The target was a stress-response A/B barrel domain-containing protein from Bacteroidota, possibly just one domain of it. Its binding site was a mostly helical patch toward the C-terminus, with exposed hydrophobic side chains bordered by polar and charged ones.

Target sequence: MKKIILILVIAMSSTAFSQAEPLEGPLVHTVLFWLDEPDNASNRADFEKAIKELMATNPQAIKSHLGRPASTEQRDVVDNSYTYLYMMTFANAKDEAAYQVDPTHLKFVESANHLWKKVVVYDSSAID

Starting minibinder, 72 residues: QPKHLRVELDDDGGSNVRIIKPRNPNRLTPLELFIITIARRAANTDDPELRARARAAAERLLGLYDRKLAAQ

Here is the predicted structure of the unmutated complex.
């Protein structure tokens, strides 16, 4: 006797095509750094080491991104004047406030604050 | 004319006040600005745990600031 176990579930698997997912962590904390000497390779290495340690150790952030001005097409609305962009997501404003005073964030500020001349911060909440 | 920056670490305006004299009162350093921000959070939050952490953060950053001044 031949068992026919033909489960027609194949079409359901193909519907898993990706769509852009919302960021995990609805409070988005974006920090733009201008280094005092942006072409100094030693200073860049020091900054990147310090901020990567923050990224690896901070307990409040859900997601993070460290970047530099991208190689996208230059347009008038693209501001590439910054040296680094650091983005973190948090569950809420309380977690962002805790981040600001966390020992991991303080260690970053203590070790690297002399490297930048300007910081701009954008805090945004997800629109549901 | 130089200005002193008052950093109050108590939530009731008590005796725990630190005075910062910046080198350039018209252009504060990133560290000076951060100390002021943290001290303001310590003074203005009603969450006791966050307030205690903010006070500890401000004290730690003021310690760094004092060491930088002494090294000059």

All structures and binding outcomes here were computed predictions, and none was measured.

The binder met the target with two helices. From the first, Pro30 rested on target Trp116, while Phe34, Ile38 and Arg41 ran along the target surface between Val109 and Ala97. From the second, Leu50, Ala57, Arg60, Leu61 and Leu64 covered target Ala97, Val101, Leu106 and Glu110. Each step mutated the running best binder and was judged against it.

Step 1 was p.Phe34His, in the first helix, where the phenyl ring lay against target His105, Leu106 and Val109. As modeled, it appeared to impair binding severely, and it was dropped. The variant could not be placed reliably on the target, so there were no contacts to inspect. Plausibly the smaller, more polar imidazole covered this hydrophobic patch too poorly for the starting interface to hold.

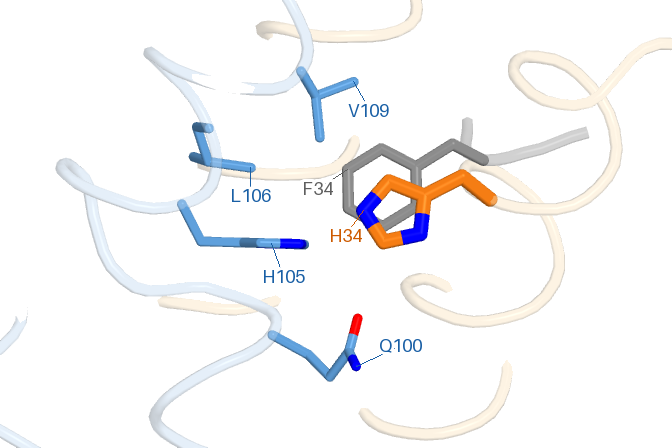
Binder p.Phe34His is shown with the old side chain in gray, the new one in orange, and target Gln100, His105, Leu106 and Val109 in blue. In every panel, a dashed line is a polar contact in that particular model; the text goes by what most predictions agree on, which may be fewer bonds.

Step 2, p.Phe34Gln, replaced the same ring beside target His105, Leu106 and Val109 with a flexible amide. Benchmarked against the running best, this variant ranked lower for predicted binding, so Phe34 stayed. Again no trustworthy binding arrangement emerged. My inference is that the interface at this stage depended on the nonpolar surface that phenylalanine supplied.

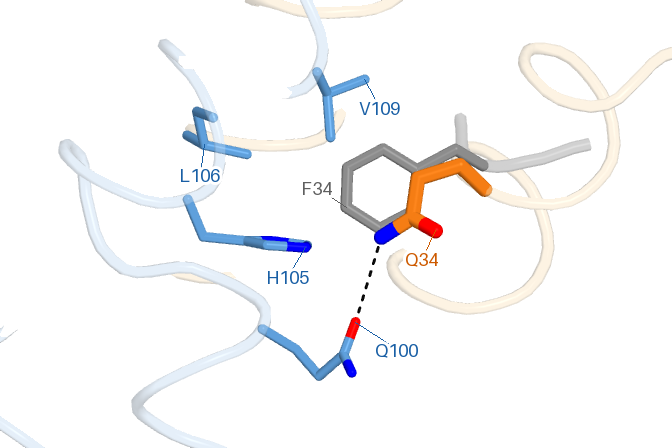
Binder p.Phe34Gln is shown with target Gln100, His105, Leu106 and Val109.

Step 3 was p.Leu61Met, in the second helix, where leucine touched target Leu106. My read of the prediction: probably a gain in affinity, and the mutation was carried forward. Met61 kept that contact and also reached target Val109 and Glu110. Methionine is longer and unbranched, which probably let it lie across more of the target helix. Elsewhere, binder Ile38 lost touch with target Gln100, and binder Arg60 stopped packing against target Glu110, though their salt bridge survived.

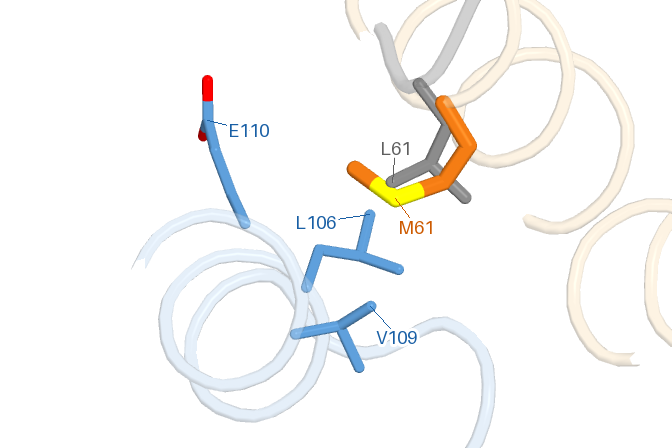
Binder p.Leu61Met is shown with target Leu106, Val109 and Glu110.

Step 4, p.Arg60Leu, changed that second-helix arginine, which leaned on target Leu106 while pairing with Glu110. On this prediction, the mutation would make binding weaker, and it was not kept. Leu60 had no charge to offer and only grazed target Leu106. Arginine apparently did two jobs, with its aliphatic stem against the hydrophobic surface and its tip against the carboxylate, and leucine replaced neither.

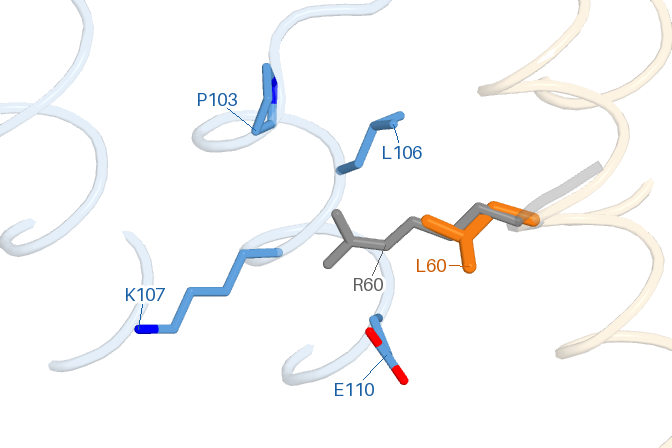
Binder p.Arg60Leu is shown with target Pro103, Leu106, Lys107 and Glu110.

Step 5 repeated p.Phe34His, now with Met61 in the binder and the phenyl ring still against target His105, Leu106 and Val109. In the model it appeared to impair binding badly, and the running best stood. As before, the complex could not be modeled with confidence. The extra reach of Met61 evidently did not make up for a polar ring here.

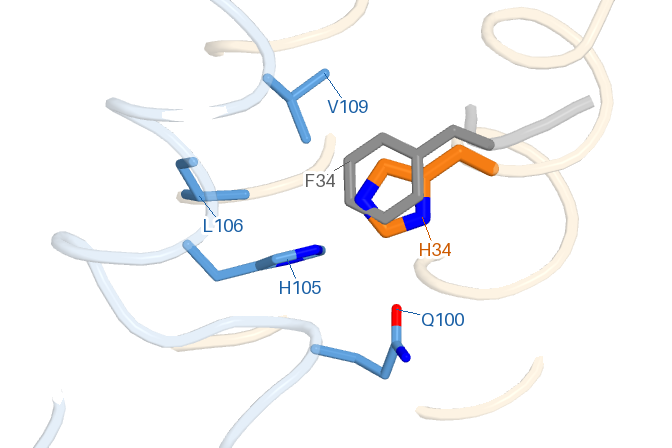
Binder p.Phe34His is shown beside target Gln100, His105, Leu106 and Val109.

Step 6 was p.Arg41Ile, in the first helix. In the running best, this arginine touched target Ala97 and formed a salt bridge with Glu96. Set against that design, the variant ranked higher for predicted binding and replaced it. Ile41 sat against target Ala97 and Gln100, and binder Asp47 picked up a contact with target Lys94. An exposed salt bridge often contributes little because water competes for both charges, so a compact hydrophobe fitted against the helix may have been worth more.

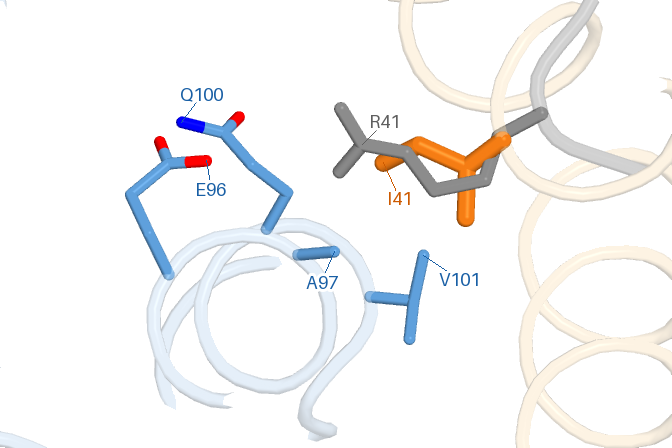
Binder p.Arg41Ile is shown with target Glu96, Ala97, Gln100 and Val101.

Step 7, p.Ser15Ala, altered a loop residue with no consistent target contact. Going by the model, there was probably no real difference in affinity, so Ser15 remained. Alanine did not engage the target either, as expected this far from the interface. Binder Phe34 gained a contact with target Gln100, to no evident benefit.

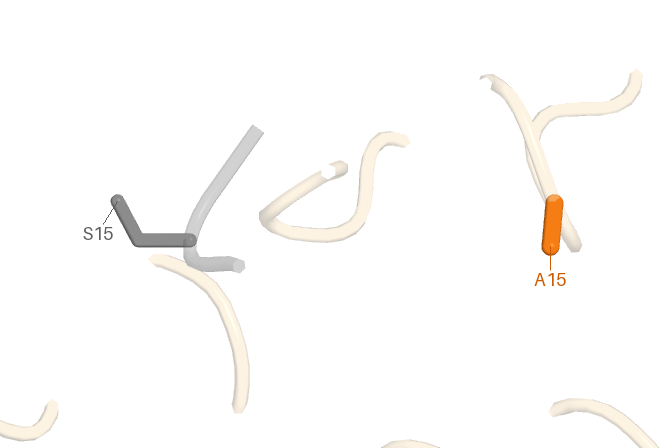
Binder p.Ser15Ala is shown with the old binder overlaid on the new pose and no target residue near enough to draw.

Step 8 combined p.Ile19Val/p.Leu33Gln/p.Phe34His. Binder Ile19, in the second strand, and Leu33, in the first helix, had no lasting target contacts, while Phe34 lay against target His105, Leu106 and Val109. On this prediction, binding would be about the same, and the set was not adopted. Val19 and Gln33 stayed off the target, but His34 hydrogen-bonded to both the backbone and side chain of target Gln100 and touched His105. Histidine could therefore be tolerated here, perhaps because its polar atoms found partners. Whether Ile41 or the accompanying mutations allowed that could not be separated.

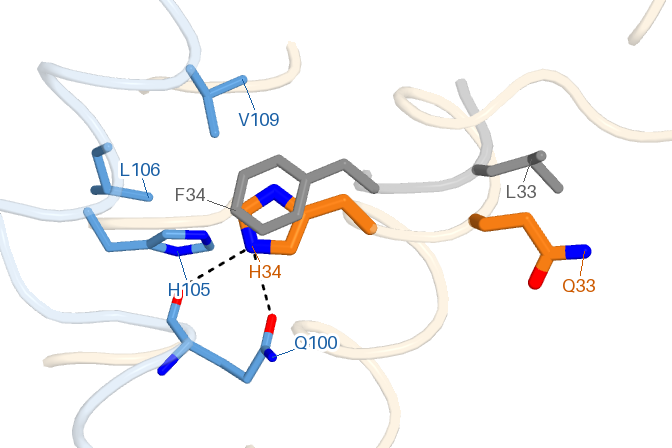
Binder p.Leu33Gln/p.Phe34His is shown with target Gln100, His105, Leu106 and Val109.

Step 9 was p.Asp47Phe, in the loop between the helices, where aspartate lay against target Lys94 and formed a salt bridge with it. The modeled change appeared to leave binding unaffected, and Asp47 stayed. Phe47 still touched the lysine, so contact between the ring and the lysine's aliphatic stem may have roughly repaid the lost charge pair.

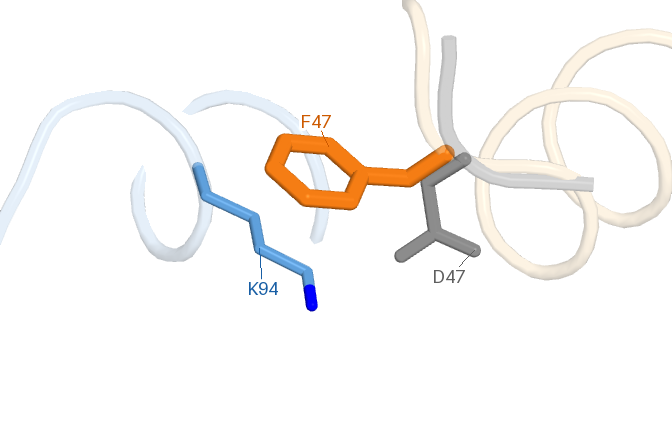
Binder p.Asp47Phe is shown with target Lys94.

Step 10 was p.Lys3Glu/p.Phe34His/p.Leu64Phe. Binder Lys3 sat in a loop without a regular target partner, Phe34 touched target His105, Leu106 and Val109, and Leu64, in the second helix, touched target Glu110. Benchmarked against the running best, the variant ranked higher for predicted binding, and all three mutations were carried forward.

Glu3 remained out of contact. His34 hydrogen-bonded to target His105 and lay against it and Val109, while the larger Phe64 spanned target Glu110 and Asn113. Binder Ile41 also reached target Val101. A satisfied imidazole and broader aromatic coverage were both plausible contributors, but this step alone could not assign the credit.

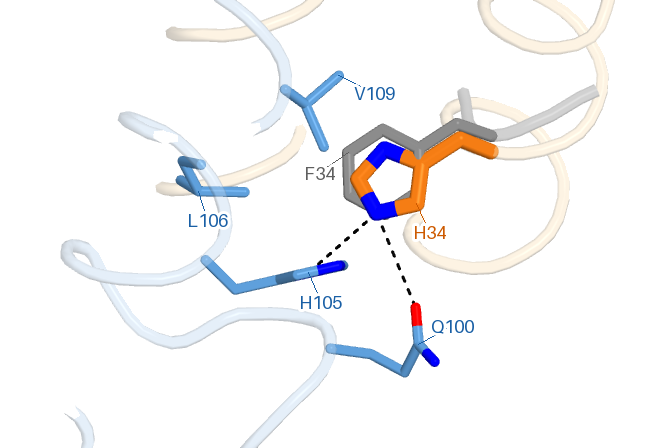
Binder p.Phe34His is shown among target Gln100, His105, Leu106 and Val109.

Step 11, p.Ala54Lys, changed a second-helix alanine that only brushed target Val101. My read of the computed result: probably a large loss in affinity, so Ala54 stayed. The model found no dependable placement for the variant. A long, charged side chain probably had too little room, and too little access to water, where a methyl group had faced the target.

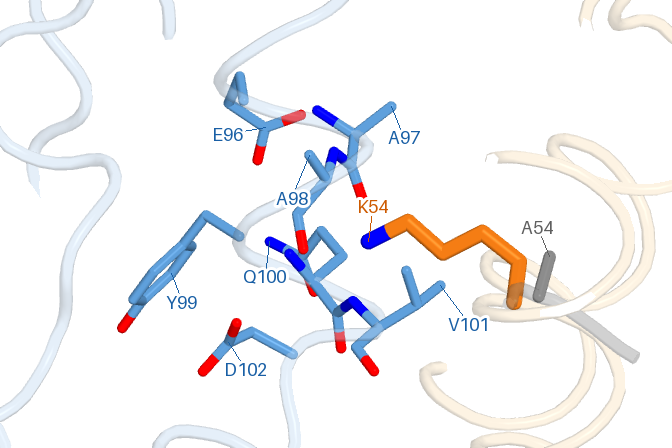
Binder p.Ala54Lys is overlaid on the earlier design's pose, with target residues Glu96 through Asp102.

Step 12 was p.Arg53Trp, at the neighboring helix position, where arginine also made only glancing contact with target Val101. The prediction was that binding would be weaker, and the mutation was discarded. Trp53 lay against target Val101 and Asp102, but binder Ile41 lost its own contact with that valine. The indole may have displaced a better interaction, and losing a positive charge near an aspartate could also have hurt.

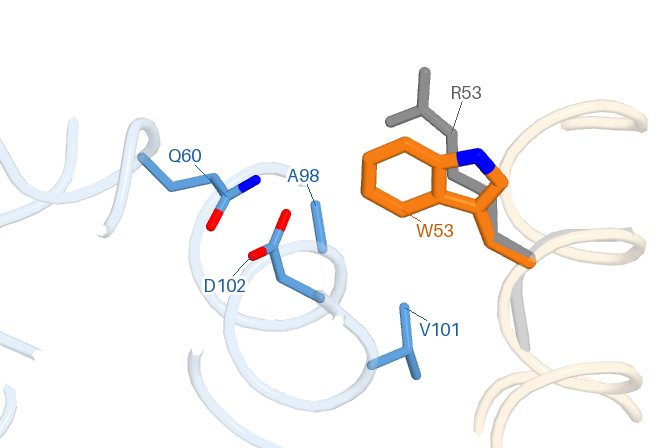
Binder p.Arg53Trp is shown with target Gln60, Ala98, Val101 and Asp102.

Step 13 was p.His34Tyr/p.Ile41Gln/p.Phe64Leu. Binder His34 had hydrogen-bonded to target His105 and touched Val109, Ile41 had covered target Ala97, Gln100 and Val101, and Phe64 had met target Glu110 and Asn113. Modeled together, the mutations appeared to impair binding, and none was kept.

Tyr34 looked well accommodated, hydrogen-bonding to target His105 and the Gln100 backbone while touching Leu106 and Val109. However, Gln41 held only target Ala97, with a hydrogen bond to its backbone, and Leu64 fell short of target Asn113. Binder Arg60 regained packing against target Glu110, while binder Thr37 lost target Gln100. Reduced coverage at positions 41 and 64 may have outweighed anything tyrosine offered, though tyrosine was never tested alone.

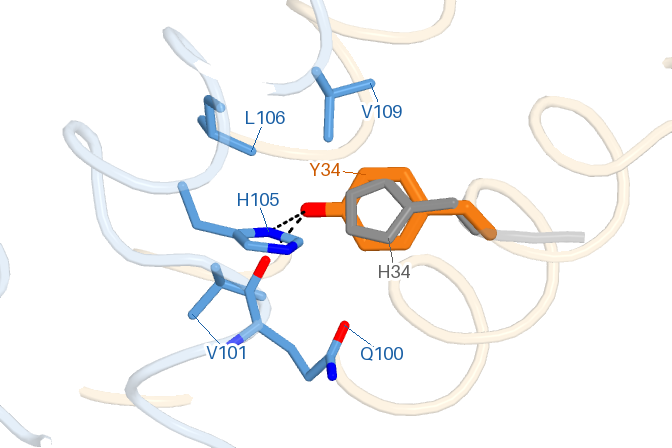
Binder p.His34Tyr is shown with target Gln100, Val101, His105, Leu106 and Val109.

Step 14 was p.Ile38Leu/p.Asp47Trp/p.Ala54His. Binder Ile38, in the first helix, had rested on target Val101, Asp47 had paired with target Lys94, and Ala54 had skimmed target Val101. Compared with the running best, the variant ranked far lower for predicted binding and was dropped.

Trp47 spread over target Ala93, Lys94 and Ala97, and His54 met target Ala97 and Val101. Binder Glu49 took over the salt bridge to target Lys94, and binder Arg53 settled against target Val101. Yet Leu38 only grazed target Gln100 and Val101, His34 lost target His105 altogether, and Thr37 lost target Gln100. My guess is that added bulk at one end levered the first helix away, although no single mutation could be blamed.

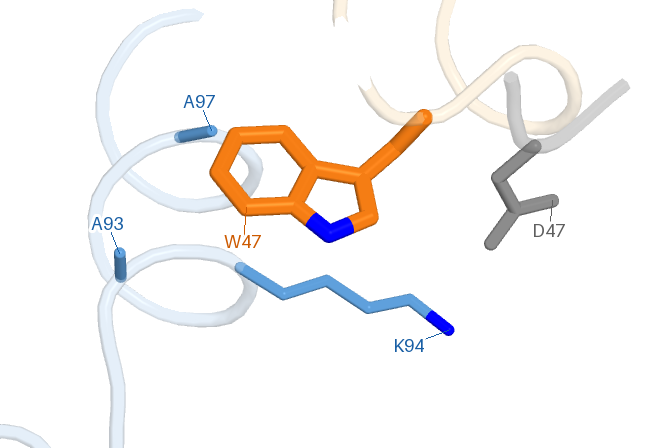
Binder p.Asp47Trp is shown with target Ala93, Lys94 and Ala97.

Step 15, p.Ala57Ile, enlarged a second-helix residue that sat against target Val101 and Leu106. I read this prediction as a probable steep loss in affinity, and Ala57 was retained. No convincing complex came out of the modeling. The methyl group likely filled the available space already, so a branched side chain would have held the helices apart despite suiting the hydrophobic surroundings.

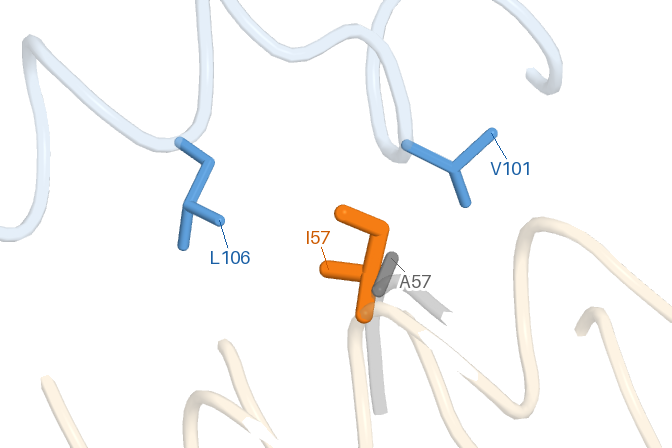
Binder p.Ala57Ile is shown with target Val101 and Leu106.

Step 16 was p.Phe64His, at the ring lying across target Glu110 and Asn113. On this prediction, the swap would weaken binding, so it was left out. His64 kept target Glu110 but missed Asn113. Polar neighbors do not necessarily call for a polar side chain, and the broader phenyl ring probably covered them better.

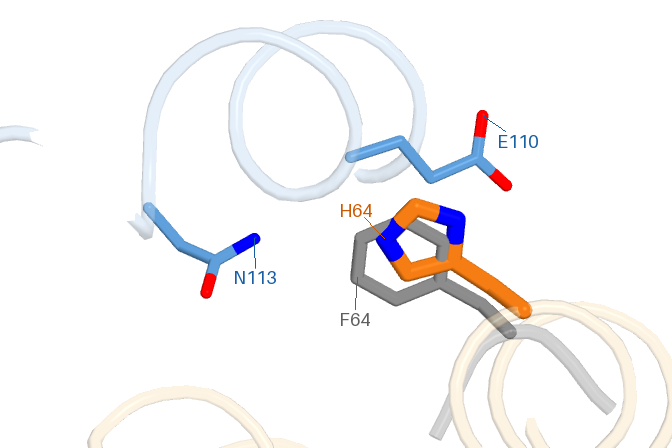
Binder p.Phe64His is shown with target Glu110 and Asn113.

Step 17, p.Lys68Gln, changed a second-helix lysine that hydrogen-bonded to target Asn113. As modeled, it appeared to impair binding, and Lys68 stayed. Gln68 scarcely reached the asparagine, and binder Thr37 lost its contact with target Gln100. Glutamine can form hydrogen bonds too, but it was probably too short to make this one.

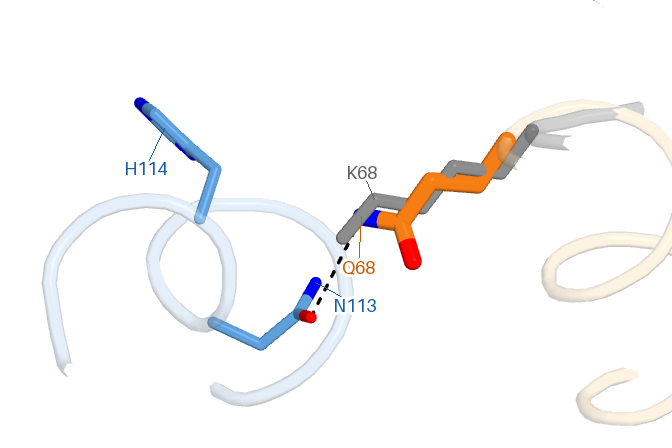
Binder p.Lys68Gln is shown with target Asn113 and His114.

Step 18 was p.Arg60Glu, reversing the charge of the residue that touched target Leu106 and paired with Glu110. Against the running best, the variant ranked lower for predicted binding and was set aside. Glu60 contacted both target residues, but its carboxylate now sat close to that of Glu110. Together with the leucine result, this suggested that the positive charge mattered here.

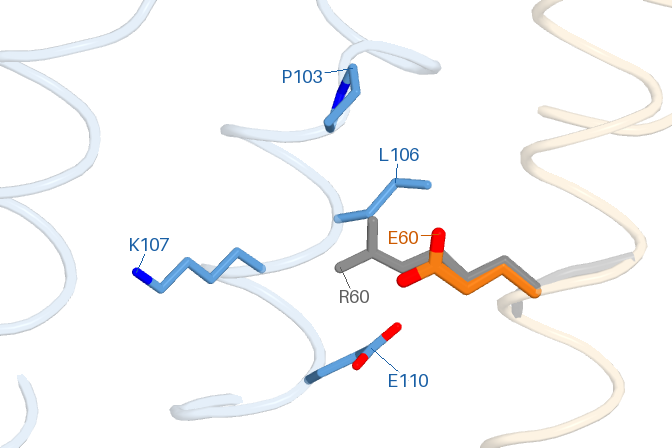
Binder p.Arg60Glu is shown with target Pro103, Leu106, Lys107 and Glu110.

Step 19, p.Phe64Leu, restored the original residue where phenylalanine touched target Glu110 and Asn113. My read of the model: probably a loss in affinity, so Phe64 remained. Like histidine, leucine reached only target Glu110. This isolated reversal supported a contribution from Phe64 to the gain in step 10, likely through target Asn113, while leaving the value of binder Glu3 and His34 unresolved.

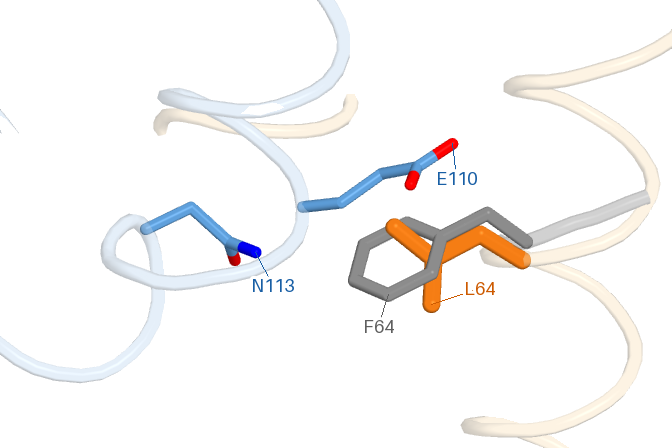
Binder p.Phe64Leu is shown with target Glu110 and Asn113.

The overall best was the design from step 10, carrying p.Lys3Glu/p.Phe34His/p.Arg41Ile/p.Leu61Met/p.Leu64Phe. It ranked far above the start for predicted binding, and its interface was modeled with confidence.

Final sequence: QPEHLRVELDDDGGSNVRIIKPRNPNRLTPLELHIITIARIAANTDDPELRARARAAAERMLGFYDRKLAAQ

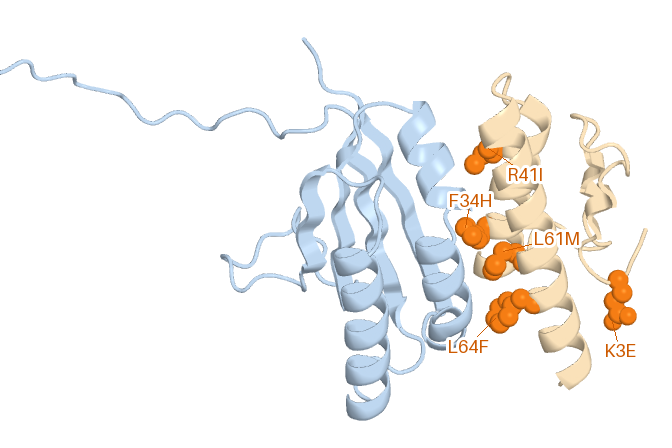
The whole final complex is shown with the target in pale blue, the binder in pale orange, and side chains that differ from the start as orange spheres.

For this target, the predictions favored close hydrophobic coverage of its Ala97, Val101, Leu106 and Val109. On the binder, that meant isoleucine at 41 and methionine at 61, supported by Ile38 and Leu50, with small alanines at 54 and 57. Around that core, they favored Arg60 paired with target Glu110, a broad phenyl ring at 64, and Lys68 reaching target Asn113. Binder position 34 did best with a ring against target His105 and Val109. Phenylalanine served there, while histidine held up only alongside other mutations, in models where it found hydrogen bonds. Binder position 47 accepted either aspartate or phenylalanine beside target Lys94.

The things to avoid in the binder, by these predictions, were bulk at 54 or 57, tryptophan at 53, loss of the positive charge at 60, smaller side chains at 64 or 68, and an unsupported polar residue at 34. New contacts were no sign of better predicted binding when they came with a loosened first helix.